# Shaping a minibinder against a streptococcal TetR/AcrR protein

The target is a *Streptococcus* TetR/AcrR family transcriptional regulator C-terminal domain-containing protein, possibly just one domain of it: MLFFSELNQIMKSHLSFYQIIAQKNAYAYLIKDFSRILEKGLGQHYLKNHSSFENRLKIRYMVNGIMGVYINWLARPENISENELIVILSEMLEHNLCILIDK

The starting design is a 68-residue minibinder: MSDADKFLDEVFDADSDDEIRKLAKDAEKKAKKAEEEAEKEGDLELGAKAFALELAIPLVRFLAEKDN

The predicted pose of the binder on its target:
């Protein structure tokens, strides 16, 4: 809950600007850095001493899915409020972390 | 190496919660400054870099919460 709530507060202060970035196909390579940073942080925290290719793929899977949904919503938020999205993405994040770490 | 990468490296090398809070505060100030400049100048590349750093800050807070 807290992660996406804090991220959303940041986005609201400059929403139109970040929506332009999310909407521009020519800047897709810049948006990929968002996922990479999440993969790095989660990977270092959860896979610290025993990182395998498989475990990195699992983290990549969850991050790209969740961030893909968030970035797509940012570009075109029409049917889902930010509060509804925060709840959904927070639940998805917690669920995926449980599968990856606790099985 | 991006500012977001450097921030994460510093956080994972830190030995205390107080050091992490200071790193997050400094990174937040830097990201907000870059964000304002990017919007003013219409610099989408700078904006995306600022957002990457902005993303890393709440991530670190989230991970710290999980250790409790």
């Amino acid at each position: 809950m807290l992660f996406f709530s804090e991220l959303n507060q940041i986005m609201k202060s400059h929403l139109s600007f970040y929506q332009i970035i999310a909407q521009k196909n020519a800047y897709a390579y810049l948006i990929k850095d968002f996922s990479r940073i999440l993969e790095k942080g989660l990977g270092q925290h959860y896979l610290k001493n025993h990182s395998s290719f498989e475990n990195r793929l699992k983290i990549r899977y969850m991050v790209n899915g969740i961030m893909g949904v968030y970035i797509n919503w940012l570009a075109r938020p029409e049917n889902i409020s930010e509060n509804e999205l925060i709840v959904i993405l927070s639940e998805m994040l917690e669920h995926n972390l449980c599968i990856l770490i606790d099985k | 190496m991006s500012d977001a990468d450097k921030f994460l490296d510093e956080v994972f090398d830190a030995d205390s919660d107080d050091e992490i809070r200071k790193l997050a505060k400094d990174a937040e100030k830097k990201a907000k400054k870059a964000e304002e400049e990017a919007e003013k100048e219409g610099d989408l590349e700078l904006g995306a870099k600022a957002f990457a750093l902005e993303l890393a800050i709440p991530l670190v807070r989230f991970l710290a919460e999980k250790d409790n």

The site is mostly helical. Target residues F3, L7, I10, L30, F34, I37 and L38 offer a hydrophobic surface, accompanied by charged residues such as E6, D33, K40 and E94. The binder lays helix 3 along it, with helices 1 and 2 adding contacts.

Every structure and binding effect here is a computed prediction, and nothing has been measured. Each mutant is built from, and compared with, the best design so far, called the working design. Swaps always refer to binder residues.

## Helix 3 and its supporting helices

What happens when helix 3 takes L59Y, R61H and E65D?

Result: The mutant ranks far worse, and no reliable binding pose emerges. Binder L59 had rested against target L38 and L42, R61 had formed a salt bridge with target E6, and E65 had only grazed the target. Tyrosine may be too bulky for the leucine's space, though the shorter histidine could also cost the salt bridge.

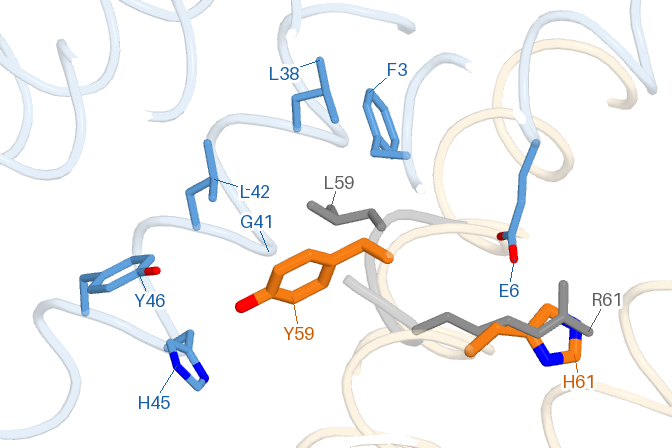
L59Y and R61H are overlaid on the earlier pose near target E6, L38 and L42, with old side chains gray, new ones orange and target residues blue. Only one of the repeated predictions is pictured each time, with dashes for its possible hydrogen bonds; the text goes by what most predictions agree on, which may be fewer bonds.

How do F12D, E39K and A48K, one in each helix, fare?

Result: They are predicted to be helpful, and this mutant becomes the working design. Binder D12 gives up phenylalanine's packing on target G41 and H45 but forms a salt bridge with the target's K48. The binder's own K48 reaches target Y29 and D33, where alanine had touched L30. Binder K39 keeps target F17 but loses H14. Better-matched charges may explain the gain, though no swap is isolated.

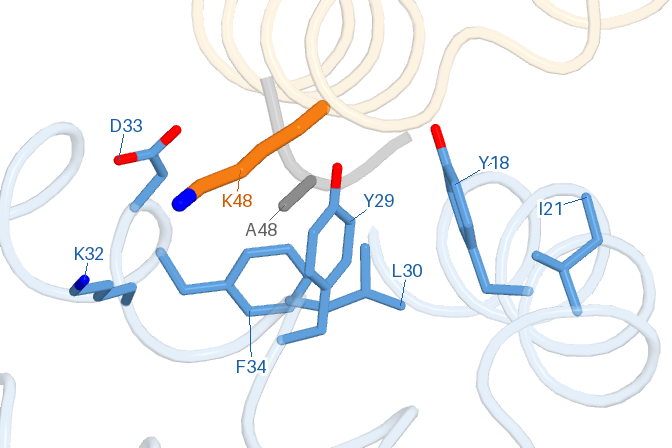
A48K is shown with target Y18, Y29, L30 and D33.

What about L8V in helix 1, with E45Q and L59R in helix 3?

Result: The ranking is far worse, and the complex has no dependable pose. Binder L8 had packed against target I37, K40 and G41, while E45 hardly reached the target. Arginine at 59 would push a charge toward hydrophobic target F3 and L38, a likely problem, although shortening L8 may contribute.

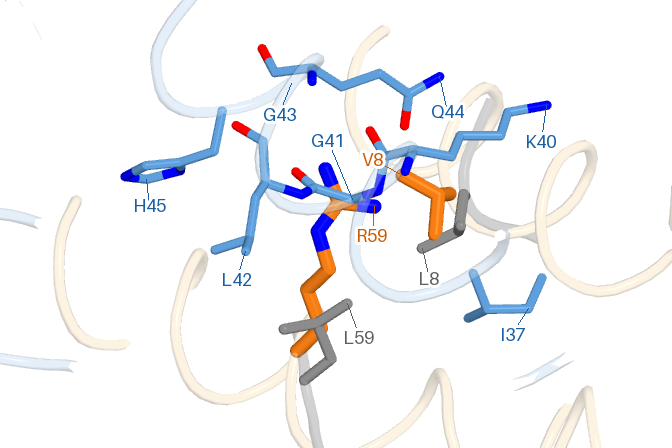
L59R and L8V are superimposed on the earlier pose beside target I37, K40, G41 and L42.

How does the design respond to E35V in helix 2 and L63H in helix 3?

Result: It ranks worse. Binder V35 still touches target H14, and H63 meets target H45 and Y46 as leucine did. Elsewhere, binder D9 loses its hydrogen bond to target Q44. Histidine may be too polar for this spot, but the contacts give no clear explanation.

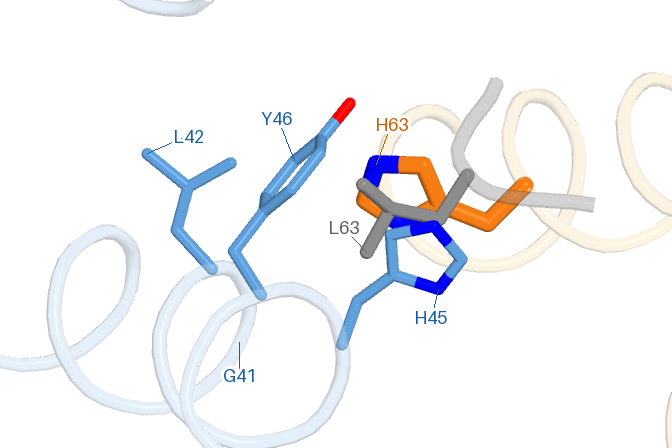
L63H appears beside target H45 and Y46.

What do G47Y and L63S do in helix 3?

Result: The pair is predicted to be very harmful. Binder Y47 adds packing against target H14, F17, Y18 and L30, where glycine had only a backbone hydrogen bond to Y18. Yet the small, polar S63 loses target Y46, and binder L55 loses target F3 and I37. The added ring may be wedging the helix out of place.

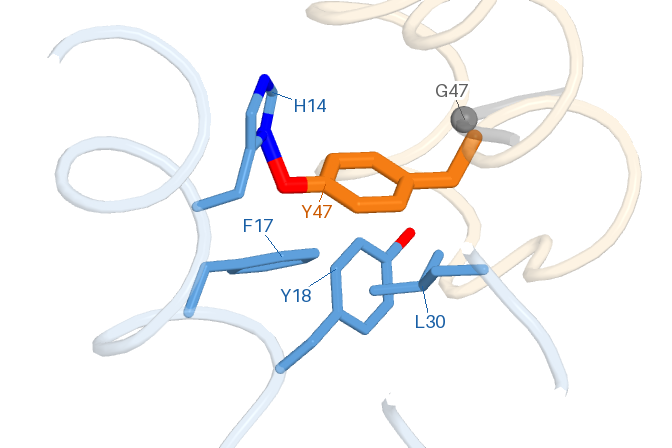
G47Y is drawn among target H14, F17, Y18 and L30.

## The middle of helix 3 and the nearby loop

What follows from A52D and L55V?

Result: This mutant ranks better and takes over as the working design. Binder V55 keeps target L7, F34 and I37 but lets go of F3 and L38. Binder D52 packs against target I37 more than alanine did, while sitting near the like-charged D33. Binder K48 now forms a salt bridge with that same D33. The smaller valine may let the helix settle differently, but these contacts do not fully explain the gain.

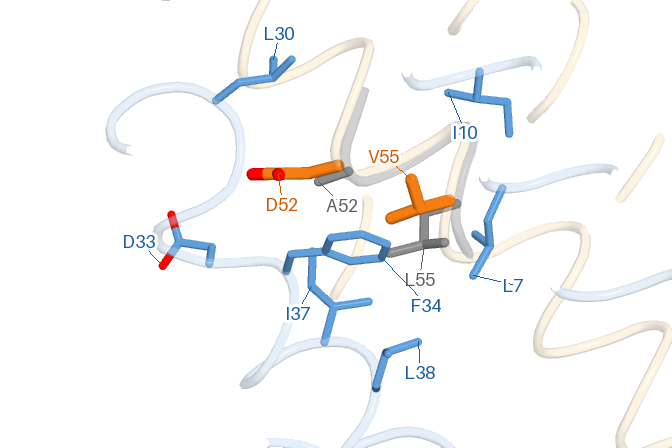
L55V and A52D are shown with target L7, D33, F34 and I37.

What is the effect of D12S, the loop swap G42P, and D52N?

Result: Together they are predicted to be harmful. Binder N52 removes the like-charge pairing with target D33, and P42 gains contact with target F17. However, S12 cannot keep the salt bridge to target K48, and binder E35 loses target S13 and H14. Those losses, or a stiffer loop, may outweigh the relief.

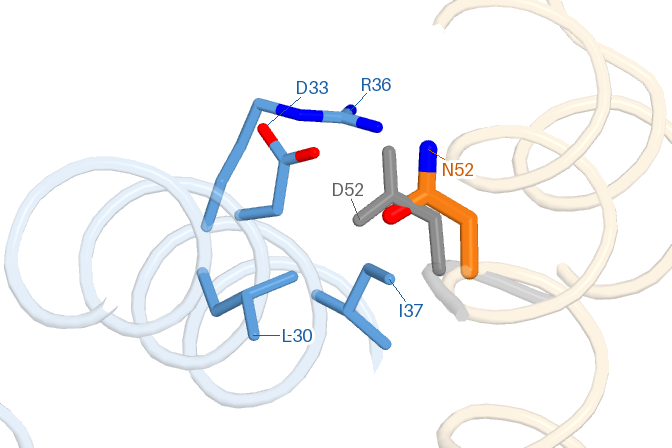
D52N sits next to target D33 and I37.

And K48A with D52Q?

Result: The mutant ranks worse. Binder Q52 replaces the like-charge pairing with a hydrogen bond to target D33. Alanine at 48 touches only target L30, giving up lysine's salt bridge to D33 and its packing on Y29 and K32. This suggests that a long, charged side chain is useful at 48.

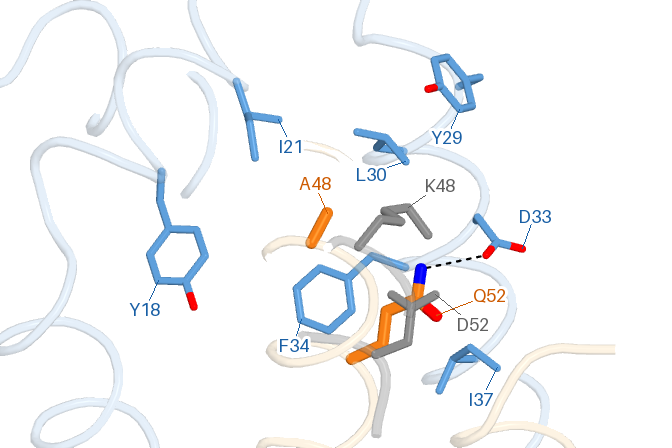
K48A and D52Q are pictured with target Y29, L30, D33 and F34.

How do L44K and L63V, at opposite ends of helix 3, compare?

Result: They are predicted to be harmless, with about the same ranking, so the working design stays. Binder K44 retains target Y18 and I21 and adds Y29, its long carbon chain apparently standing in for leucine. Binder V63 remains hydrophobic and keeps target H45, though it loses L42 and Y46.

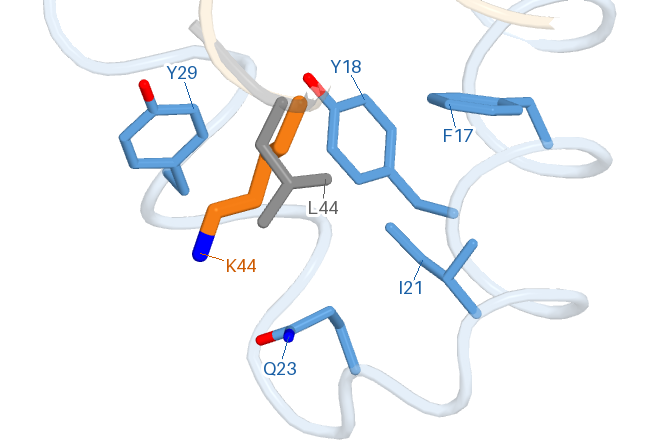
L44K is shown against target Y18, I21 and Y29.

What comes of F51S, E54D and R61Y?

Result: This combination ranks worse. Binder F51 had packed among target I10, M11, H14, L30 and F34, whereas serine meets only Y18. Binder D54 keeps its hydrogen bond to target H14, but Y61 loses the salt bridge to target E6 and finds no lasting partner. Emptying the hydrophobic space at 51 is a plausible main cost.

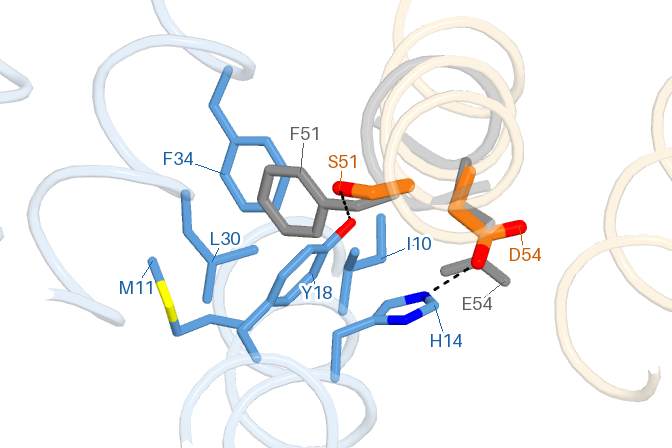
F51S and E54D appear with target I10, M11, H14, Y18 and F34.

## The C-terminal end and the interface edges

What happens with P58V, F62Y and K66R, toward the end of helix 3?

Result: The swaps are predicted to be helpful, and all three enter the working design. Binder V58 keeps proline's contacts with target F3, E6 and I10 and probably suits a helix better. Binder Y62 preserves packing on target F3, L93 and L97, adding M1 and a hydrogen bond to E94. Binder R66 keeps the salt bridge to target E94, adds another to D102, and hydrogen-bonds to Y46. Any of the three could contribute.

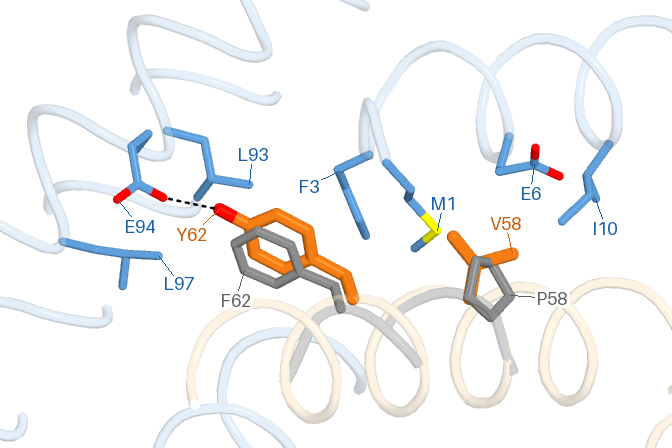
F62Y and P58V are drawn with target M1, F3, I10, L93, E94 and L97.

How do D9E, E45L and Y62L fare?

Result: They rank worse. Binder L62 touches only target F3, losing tyrosine's reach to M1, L93, E94 and L97. Binder E9 keeps the salt bridge to target K40 but drops the hydrogen bond to Q44, and position 45 remains peripheral. The missing ring is the likeliest cause.

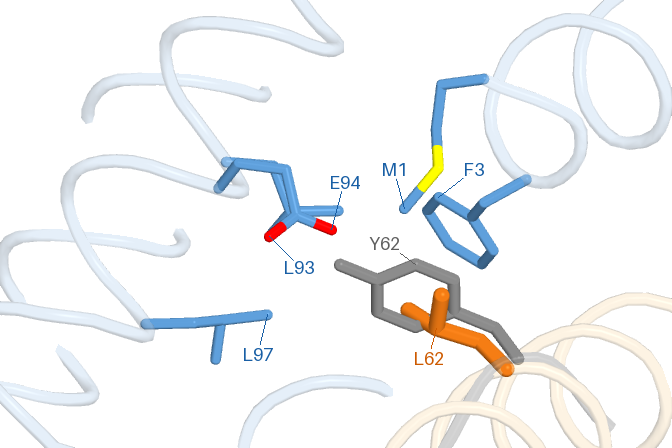
Y62L is shown near target F3, L93, E94 and L97.

What about L44R, G47F and L59V?

Result: The set is predicted to be harmful. Binder R44 trades target Y18 for Y29, and the shorter V59 loses target L42. Binder F47 gains target H14, F17, Y18 and L30, while binder E35 and K39 lose their hydrogen bonds to target S13. As with tyrosine, a ring at 47 may disturb its neighbours.

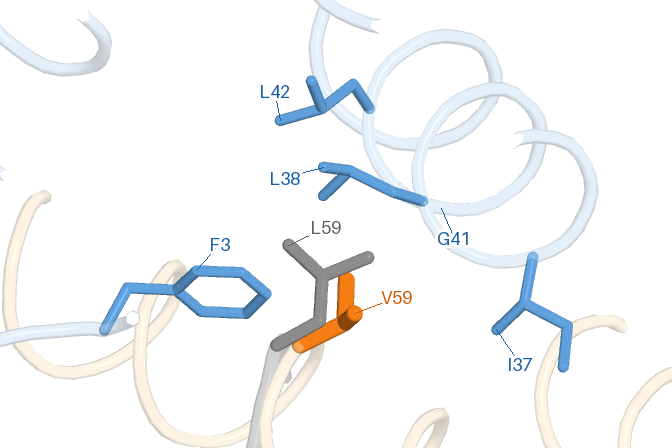
L59V appears among target F3, L38, G41 and L42.

Where do K39R, G42F and D52R leave the design?

Result: It ranks worse. Binder R39 keeps target S13 and F17, and F42 reaches target I21. Binder R52 forms a salt bridge with target D33 but approaches the positive R36, and binder K48 loses its own bridge to D33. The arginine may simply move the charge conflict while displacing a useful partner.

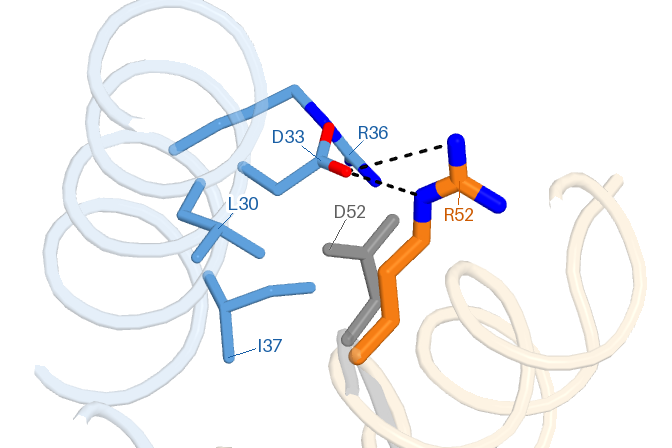
D52R is pictured beside target D33 and R36.

## Hydrophobic positions along helix 3

What is the effect of K48E, F51M and Y62F?

Result: The ranking is essentially unchanged, and the swaps are not kept. Binder E48 pairs with target K32 instead of D33, so either charge can find a partner. Binder M51 retains all of phenylalanine's partners except target M11. Binder F62 keeps the ring's packing without the hydrogen bond to target E94, suggesting that the hydroxyl is optional.

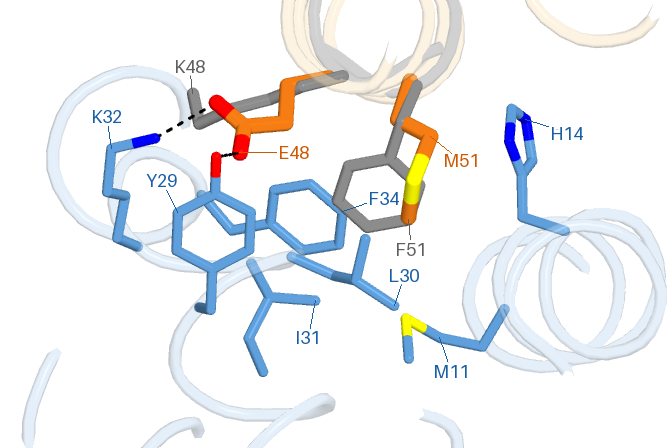
F51M and K48E are shown with target M11, Y29, L30, K32 and F34.

How does the design take E45F and V58I?

Result: Both together are predicted to be harmless but bring no gain, so the working design stands. Binder F45 only brushes target Y29, as glutamate did. Binder I58 adds target L7 just as binder V55 loses it, which looks like an even exchange.

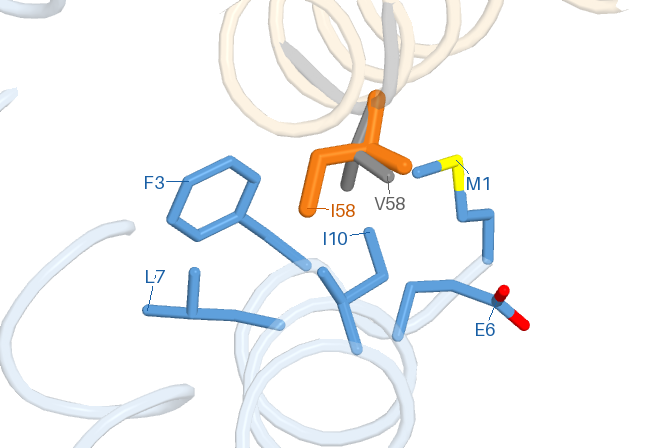
V58I is drawn against target F3, E6, L7 and I10.

What do A50F, A56G and Y62W do?

Result: This mutant ranks far worse. Binder W62 keeps target F3, L93 and L97 but loses M1 and E94. Positions 50 and 56 have little target contact before or after, so the contacts hardly account for such a drop. Tryptophan may be oversized, glycine may loosen the helix, or F50 may crowd the binder's own fold.

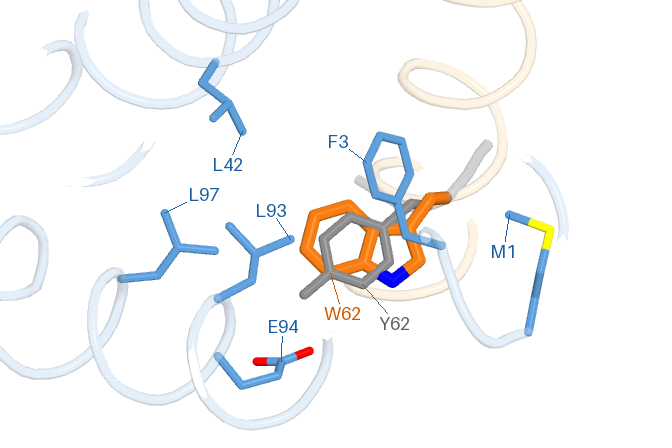
Y62W appears with target M1, F3, L93, E94 and L97.

What follows from K39L and Y62I?

Result: They are predicted to be very harmful. Binder L39 keeps target F17 but cannot hydrogen-bond to S13 through its side chain. Binder I62 touches only target L2 and F3, and binder D12 loses its salt bridge to target K48. Like leucine, isoleucine misses target L93 and L97, again suggesting that 62 needs a ring's reach.

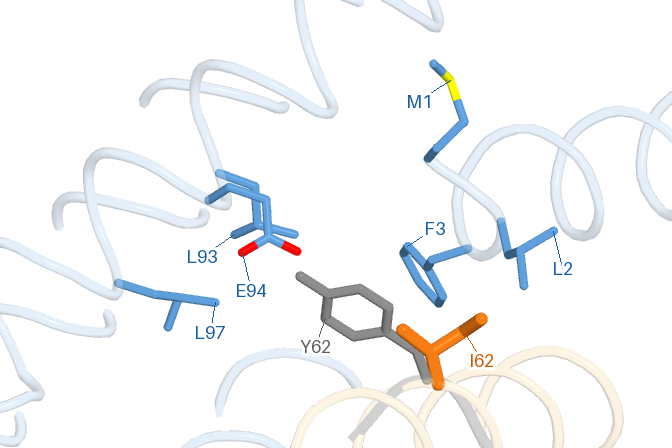
Y62I is shown near target L2, F3, L93 and L97.

How do F51Y, L63F and E65Y fare?

Result: The mutant ranks worse. Binder Y51 keeps all of phenylalanine's partners, and F63 adds target G41. Binder Y65 touches target L2 but loses glutamate's hydrogen bond to the backbone of target M1. That loss, a hydroxyl in hydrophobic surroundings at 51, or crowding at 63 could each be responsible.

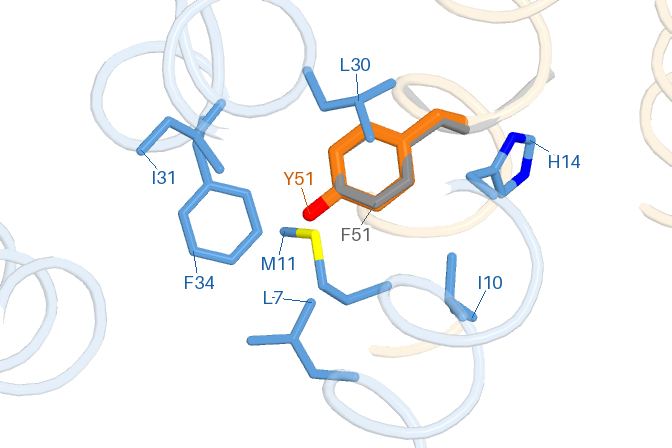
F51Y sits among target I10, M11, H14, L30 and F34.

## The whole interface

The best design overall carries F12D, E39K, A48K, A52D, L55V, P58V, F62Y and K66R. It ranks far better than the start, and its interface is predicted with confidence.

Its sequence is: MSDADKFLDEVDDADSDDEIRKLAKDAEKKAKKAEEEAKKEGDLELGKKAFDLEVAIVLVRYLAERDN

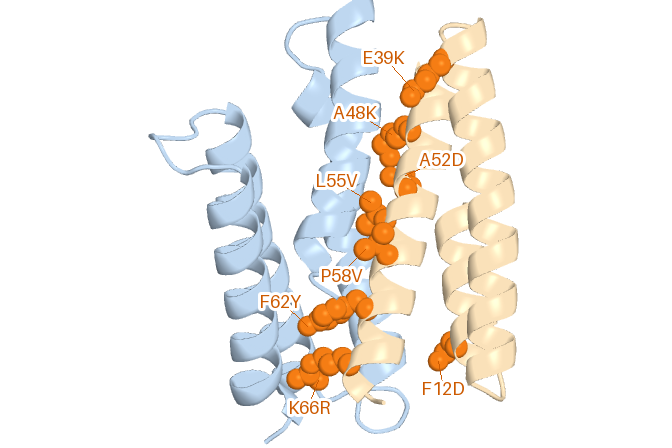
The final complex has the target in pale blue, the binder in pale orange and the changed side chains as orange spheres.

Because swaps came in groups, preferences at single positions are inferences. The predictions favor a hydrophobic stripe along binder helix 3: phenylalanine or methionine at 51 against target I10, L30 and F34, valine at 55, valine or isoleucine at 58, and leucine at 59 against target L38 and L42. Position 62 does best with tyrosine or phenylalanine spanning target F3, L93 and L97, and 63 with leucine or valine.

Around that stripe, they favor charged and polar partners. Binder D5 and D9 pair with target K40, D12 with target K48, and R66 with target E94 and D102. Binder E35 and K39 hydrogen-bond to target S13, and a long charged residue at 48 meets target D33 or K32. Binder D52 is tolerated despite its like-charged neighbour.

The predictions argue against rings at binder position 47, tyrosine or arginine at 59, serine or tyrosine at 51, polar residues or phenylalanine at 63, and leucine, isoleucine or tryptophan at 62. Overall, they favor side chains sized to the hydrophobic surface, with charges matched along its rim.